Tuning a minibinder against a Flavobacteriaceae oxidoreductase

The surface covered by the binder consisted mostly of loops, with a little helix and strand, and mixed aromatic, aliphatic, polar and charged side chains. It belonged to the target, an NAD(P)H-dependent oxidoreductase from Flavobacteriaceae. All structures and shifts in binding described here came from computation, and none was checked by experiment.

Target sequence: MKALIFNGSLDEESFRTSRRIAQFYADEFIKANLEVEQVHLSDYQIPIFQAKHMETPPQDVTRFIDAFRAADVMIWLTPLYHGGMTGVMKNALDWLELTSRDTPAYLTNKIIGFTCWSAGNQAMQGIQALDNVAKALRAWSLPYSIPISNMDLYINNEIADVYQKKMSMLAQLLIESKTR

Starting minibinder, 68 residues: DTKEFIKFIFLEMYESFLMDGVSFEEFEEEFEKFYKKVLKNFNLDEDQIEFAKELYEKFIEKYKKIKQ

In silico complex, binder last:
């Protein structure tokens, strides 16, 4: 079973929130003996999606799509940007149209969890936006997701225990989803 | 590196409020709450406290300029 951690932020530094959350999930999957791939959009040059460019996608688009094809379970991560996911994340997801003729098409039968963070209390909006896209791409979304308030995320340079427990539960649900 | 970590979490809070389109008045109120939580919940020495204060003041002024 292979897990994909999709970081919708362009953050590069390892102690940025998006990277710390991604690494926490990666460590949970590694402990469970899953293959793990982290996809950070800063590692990809993905142009603005246009249907006319689907016949000859850039190499980084193909690399991105192949990471999604290989995954059985996923976690999608985003900060809250204007009530939703980042623009770069939505753009990258639009390129998954290239998988419309796969067998199965799009993200059919894949299981996806979500984590969104914001300064305020509205991170659930980002989770709802991700859920809409995941379902449009025919994925199963977990009934459990994690809206985070950055106000309470860290205690003394560590992710707060309450969020660590929530993230461990989400990871465990994904691990168990394919072991039945 | 506590100072580098504080710098980035302050930046992330600033960016998040900016991307929510929050007014300066609401940002000032909420960012002050965050700053006080950092002082209370992090084991900071005197040098780190002064660094956090300088960051707090910097981001207050930066947000004010953008929203006014």
């Amino acid at each position: 079973m292979k897990a994909l951690i999709f970081n919708g932020s362009l953050d590069e530094e390892s102690f940025r929130t998006s990277r710390r959350i991604a690494q926490f999930y990666a460590d949970e999957f590694i402990k469970a003996n899953l293959e793990v791939e982290q996809v950070h959009l800063s590692d990809y040059q993905i142009p603005i999606f246009q249907a006319k460019h689907m016949e000859t996608p850039p190499q980084d688009v193909t690399r991105f799509i192949d990471a999604f094809r290989a995954a059985d379970v996923m976690i999608w991560l985003t900060p809250l940007y204007h009530g939703g996911m980042t623009g770069v994340m939505k753009n990258a997801l639009d390129w998954l149209e290239l998988t419309s003729r796969d067998t199965p098409a799009y993200l059919t039968n894949k299981i996806i969890g979500f984590t969104c963070w914001s300064a305020g209390n509205q991170a659930m909006q980002g989770i709802q936006a991700l859920d809409n896209v995941a379902k449009a791409l025919r994925a199963w979304s977990l009934p459990y997701s994690i809206p985070i308030s950055n106000m309470d995320l860290y205690i003394n340079n560590e992710i707060a225990d309450v969020y660590q427990k929530k993230m461990s539960m989400l990871a465990q649900l994904l691990i168990e989803s394919k072991t039945r | 590196d506590t100072k580098e970590f504080i710098k980035f979490i302050f930046l992330e809070m600033y960016e998040s409020f900016l991307m929510d389109g929050v007014s300066f008045e609401e940002f000032e109120e909420e960012f002050e709450k965050f700053y006080k939580k950092v002082l209370k919940n992090f084991n900071l020495d005197e040098d780190q406290i002064e660094f956090a204060k300088e960051l707090y003041e910097k981001f207050i002024e930066k947000y004010k300029k953008i929203k006014q």

Each trial mutated the current lead, the best binder up to that point.

In trial 1, Ile9Leu/Lys37Leu left computed binding about level, and the starting design stayed. Leu9 still lay against target Tyr154, while Leu37 kept contact with target Met151 but gave up the salt bridge to Asp152.

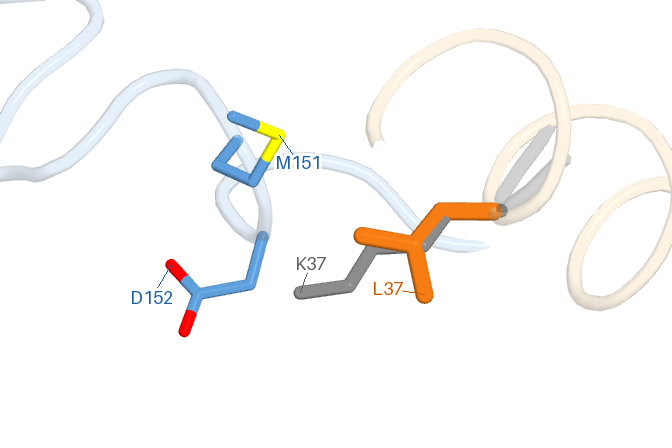
Lys37Leu beside target Met151 and Asp152, with the old side chain gray, the new one orange and target residues blue. Each close-up shows one of several predicted models, with close polar atoms joined by dashes; only those that persist from model to model count as bonds in the text.

Trial 2, Phe8Met/Leu11Glu, was predicted to boost binding and became the current lead. Met8 kept the contacts with target Phe15 and Arg16 and also reached Tyr154. Glu11 formed a salt bridge with target Arg16, where leucine had lacked a steady partner. Methionine's flexibility, the complementary charge or both may have helped.

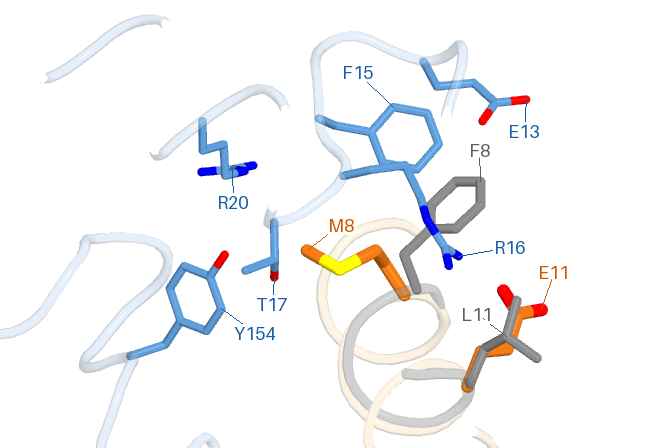
Phe8Met/Leu11Glu with target Phe15, Arg16 and Tyr154.

With Glu12Gln/Asn43Gly in trial 3, computed binding went down sharply. Binder Glu12 had formed a salt bridge with target Arg16 and hydrogen bonds to both the side chain and backbone of Thr17. Neutral glutamine lost the bridge and the backbone bond, while Gly43 lost a hydrogen bond to target Asn156.

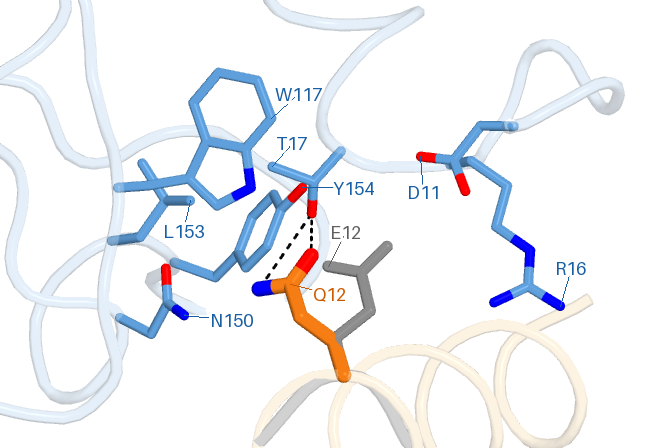
Glu12Gln with target Asp11, Arg16 and Thr17.

Trial 4, Glu12Lys/Asn43Leu, was predicted to be severely damaging. The complex could not be modelled reliably, so repulsion between the lysine and target Arg16 was only a plausible explanation.

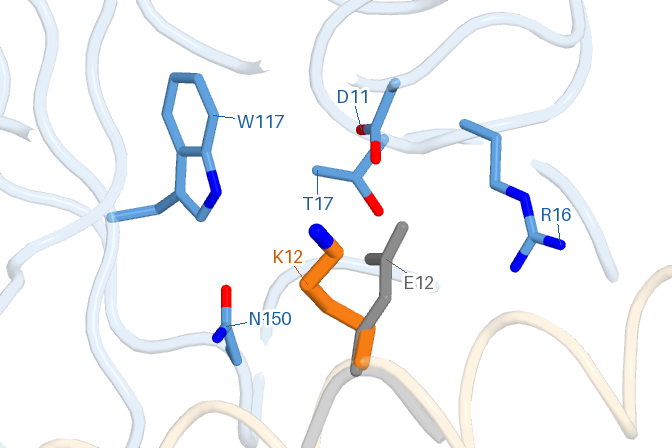
Glu12Lys near target Arg16 and Thr17.

Glu12Lys/Phe34Leu, trial 5, was computed to be strongly unfavorable. Again no dependable binding arrangement emerged, which cast suspicion on the shared lysine.

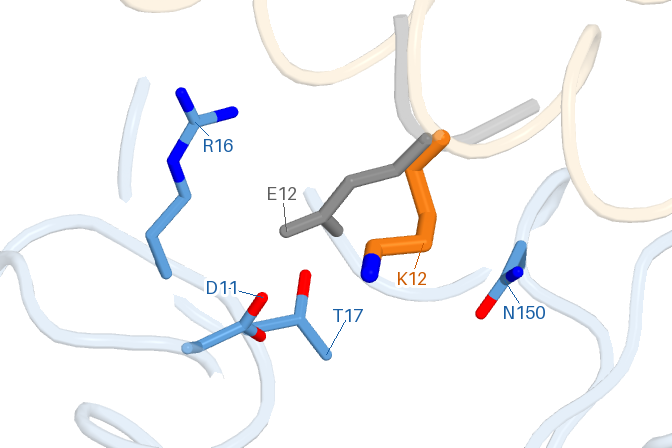
Glu12Lys near target Asp11 and Arg16.

In trial 6, Phe5Tyr/Asn41Trp was predicted to diminish binding. Binder Phe5 had rested against target Arg20, Tyr154 and Asn157, whereas tyrosine kept only Asn157. Trp41 gained packing against target Ile155, but binder Asn43 lost its hydrogen bond to target Asn156.

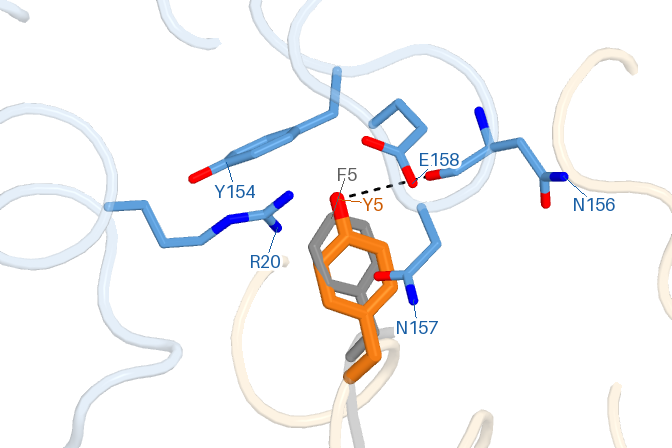
Phe5Tyr with target Arg20, Tyr154 and Asn157.

Trial 7 introduced Phe5Tyr/Glu15Gln, and computed binding went down. This time Tyr5 retained the phenylalanine's partners, while Gln15 traded a salt bridge with target Arg16 for a hydrogen bond to Tyr81. The contacts did not reveal which mutation was costly.

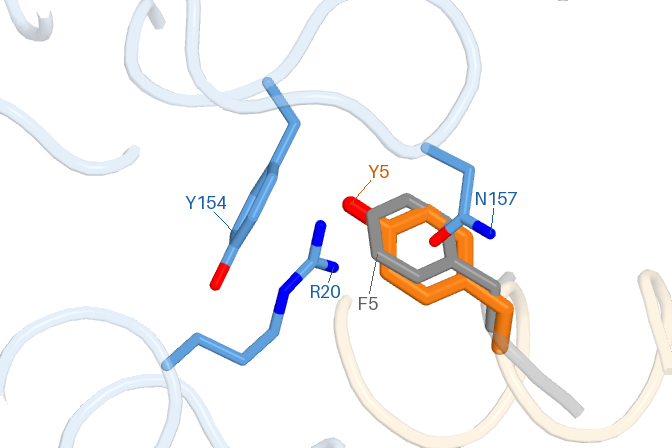
Phe5Tyr beside target Arg20, Tyr154 and Asn157.

Phe5Ile/Phe42Met was computed to be unfavorable in trial 8. Both binder rings had leaned on target Tyr154, and their replacements reached only Asn157, suggesting a cost from lost aromatic packing.

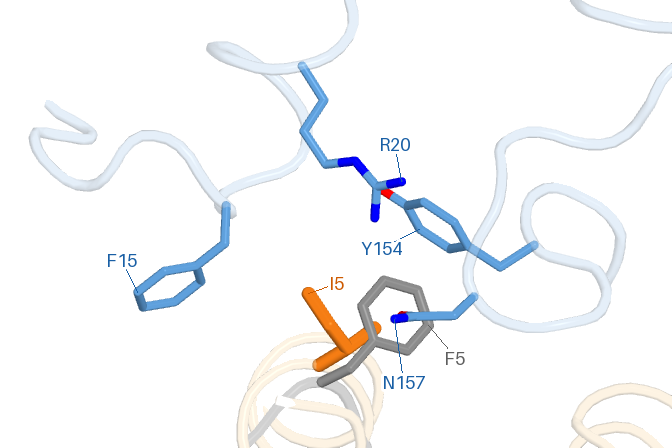
Phe5Ile near target Tyr154 and Asn157.

Trial 9, Met8Asn/Phe17Met, was predicted to be tolerated but was not adopted. Asn8 hydrogen-bonded to target Arg16 and the backbone of Phe15, perhaps offsetting its reduced packing and the loss of binder Glu11's salt bridge. Met17 preserved the contact with target Ala119.

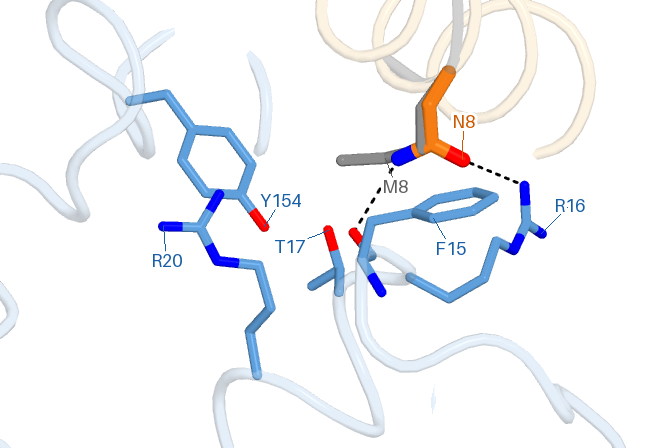
Met8Asn with target Phe15, Arg16 and Tyr154.

In trial 10, Glu12Arg/Glu30Trp was predicted to diminish binding greatly. Arg12 paired with target Asp11, and Trp30 settled against target Met151, but the bonds from position 12 to target Arg16 and Thr17 disappeared. A new salt bridge apparently could not replace that network.

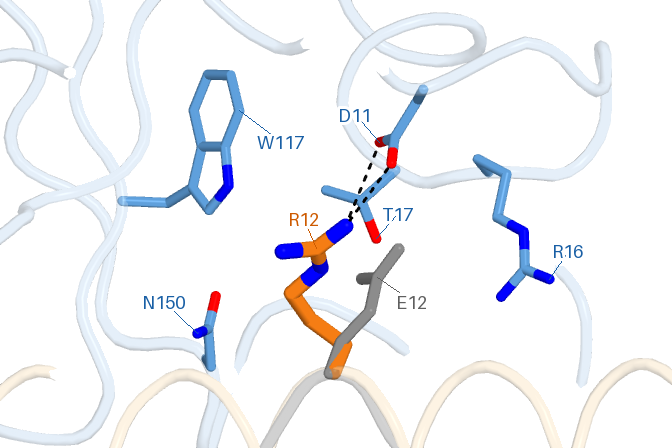
Glu12Arg with target Asp11, Arg16 and Thr17.

Phe5Asp/Glu11Asp, trial 11, was predicted to be damaging. Asp5 hydrogen-bonded to target Asn157 but lacked the ring's contacts with Arg20 and Tyr154. At binder position 11, the shorter acid only grazed target Arg16, so both mutations removed interactions.

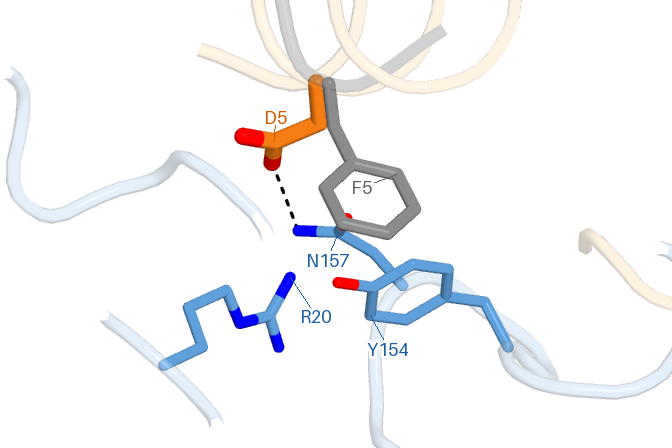
Phe5Asp with target Arg20, Tyr154 and Asn157.

With Thr2Ser/Ser16Val in trial 12, computed binding went down. Binder position 2 stayed peripheral. Val16 nestled against target Ser118, Ala119 and Asn150 but, having no hydroxyl, lost serine's hydrogen bond to the Ala119 backbone. This site may prefer a small polar group to extra packing.

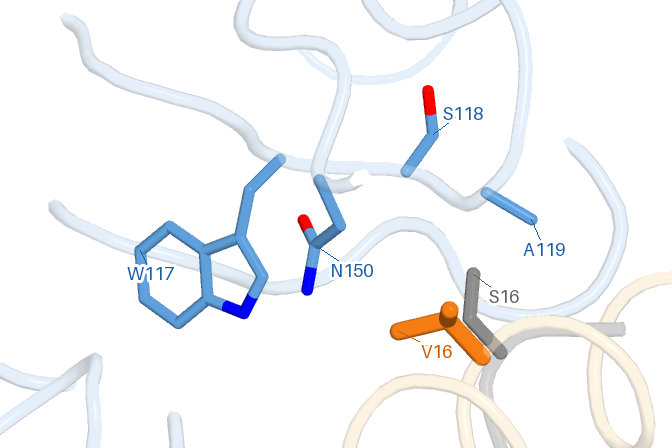
Ser16Val among target Ser118, Ala119 and Asn150.

Trial 13, Phe17Ile/Lys37Val, was computed to be unfavorable. Ile17 scarcely reached target Ala119, Val37 lost the salt bridge to target Asp152, and binder Met19 lost its backbone-to-backbone bond with target His82. Since losing that bridge had been tolerated in trial 1, the other losses seemed likelier causes.

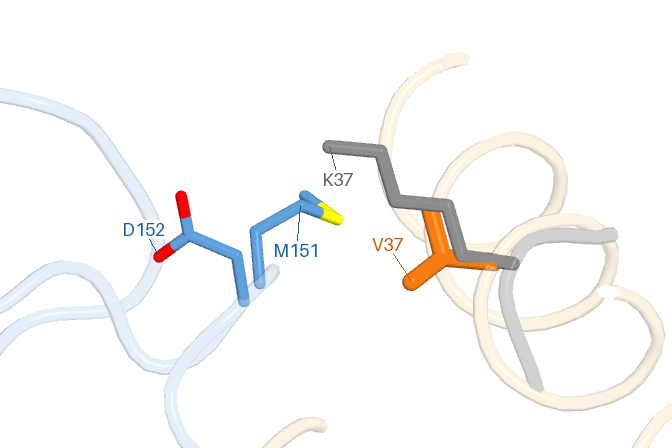
Lys37Val beside target Met151 and Asp152.

In trial 14, Met13Ile/Asn41Tyr made little difference to computed binding, and the current lead stood. Ile13 kept target Met151 but released Ala119 and Asn150, while binder Phe17 gained contact with target Met151, possibly compensating. Position 41 remained on the fringe.

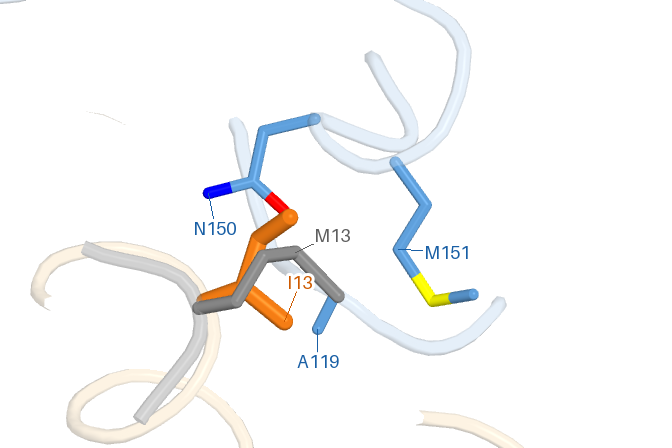
Met13Ile with target Ala119, Asn150 and Met151.

Glu12Asp/Glu30Gln was predicted to diminish binding in trial 15. Asp12 kept the salt bridge to target Arg16 and the bond to Thr17's side chain but missed its backbone. Position 30 hardly engaged the target before or after. The drop was smaller than with the other position 12 variants, suggesting that charge and reach both mattered.

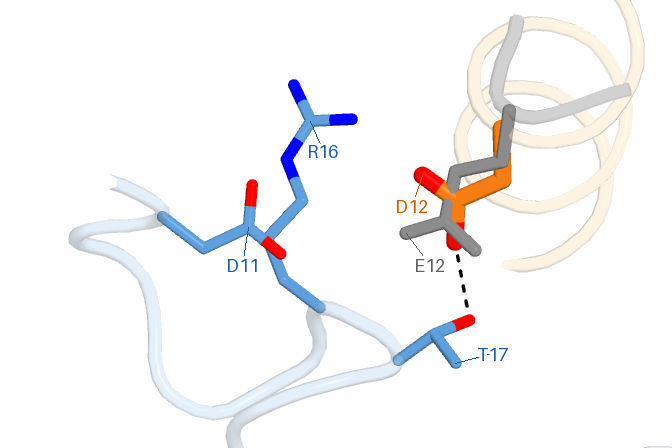
Glu12Asp with target Asp11, Arg16 and Thr17.

Trial 16, Phe42Gln/Leu55Asn, was predicted to be advantageous and became the current lead. Phe42 had lain against target Tyr154 and Asn156. Glutamine instead hydrogen-bonded to the backbones of target Tyr154, Asn156 and Asn157 and touched Ile155. An amide can both donate and accept hydrogen bonds, which probably suited this loop. Position 55 made no lasting target contact in either form, although its contribution was not isolated.

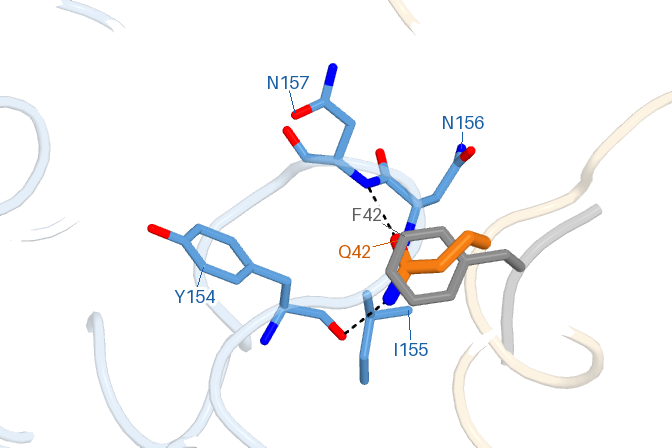
Phe42Gln along target Tyr154, Ile155, Asn156 and Asn157.

In trial 17, Ile9Leu/Phe34Pro was computed to be roughly neutral and was not carried forward. Leu9 and Pro34 maintained contact with target Tyr154 and Met151, respectively. Proline usually strains a helix, but new contacts from binder Lys33 and Lys37 to target Met151 may have balanced any cost.

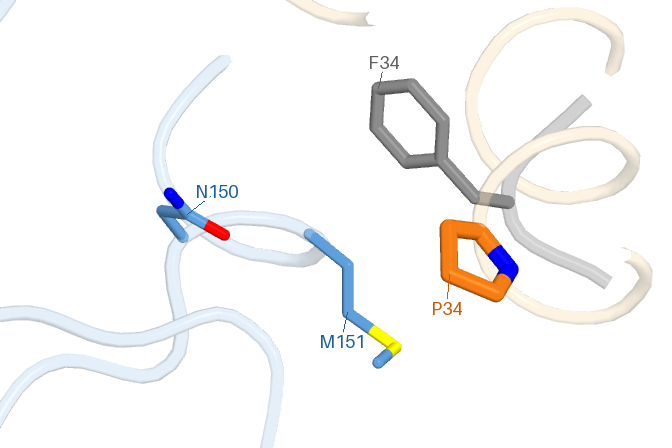
Phe34Pro near target Asn150 and Met151.

With Met13Val/Glu15Gln in trial 18, computed binding went up, and both mutations were kept. The smaller Val13 retained target Asn150 and Met151 while leaving Ala119, and binder Phe17 gained contact with target Met151. Gln15 lost the salt bridge to target Arg16 and found no steady replacement. Repacking may have helped, but the contacts did not clearly explain the gain.

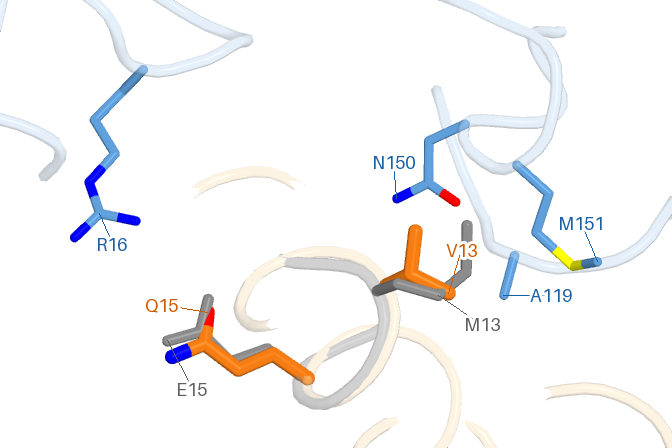
Met13Val/Glu15Gln with target Arg16, Ala119, Asn150 and Met151.

This design, carrying Phe8Met/Leu11Glu/Met13Val/Glu15Gln/Phe42Gln/Leu55Asn, was the best overall. Its predicted binding was far better than that of the start, and its interface was modelled with confidence.

Final sequence: DTKEFIKMIFEEVYQSFLMDGVSFEEFEEEFEKFYKKVLKNQNLDEDQIEFAKENYEKFIEKYKKIKQ

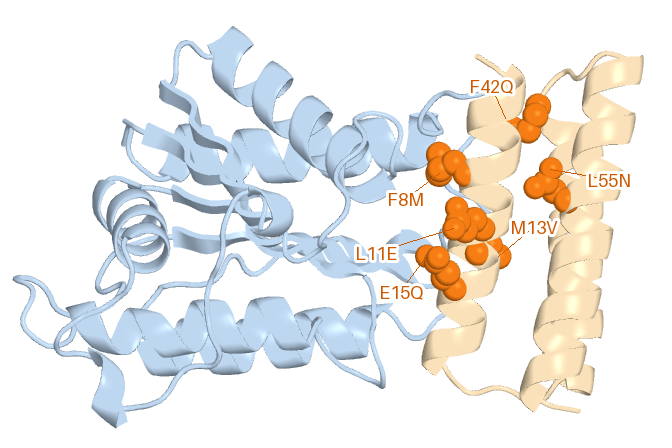
The final complex, with the target pale blue, the binder pale orange and side chains that differ from the start as orange spheres.

Because mutations came in pairs, preferences at single positions remained inferences. Most clearly, the predictions favored glutamate at binder position 12, with the charge and length to engage target Arg16 and Thr17. They also favored phenylalanine at 5 against target Tyr154, methionine at 8 with glutamate at 11 around target Phe15 and Arg16, and glutamine at 42 facing the target backbone from Tyr154 to Asn157. Around target Ala119, Asn150 and Met151, they favored a small polar serine at 16 flanked by hydrophobic residues at 13 and 17.

The changes to avoid, by these predictions, were a neutral or positive residue at binder position 12 and, less severely, aspartate there, tyrosine, isoleucine or aspartate at 5, valine at 16, and isoleucine at 17 combined with valine at 37. The salt bridges from binder positions 15 and 37 appeared dispensable.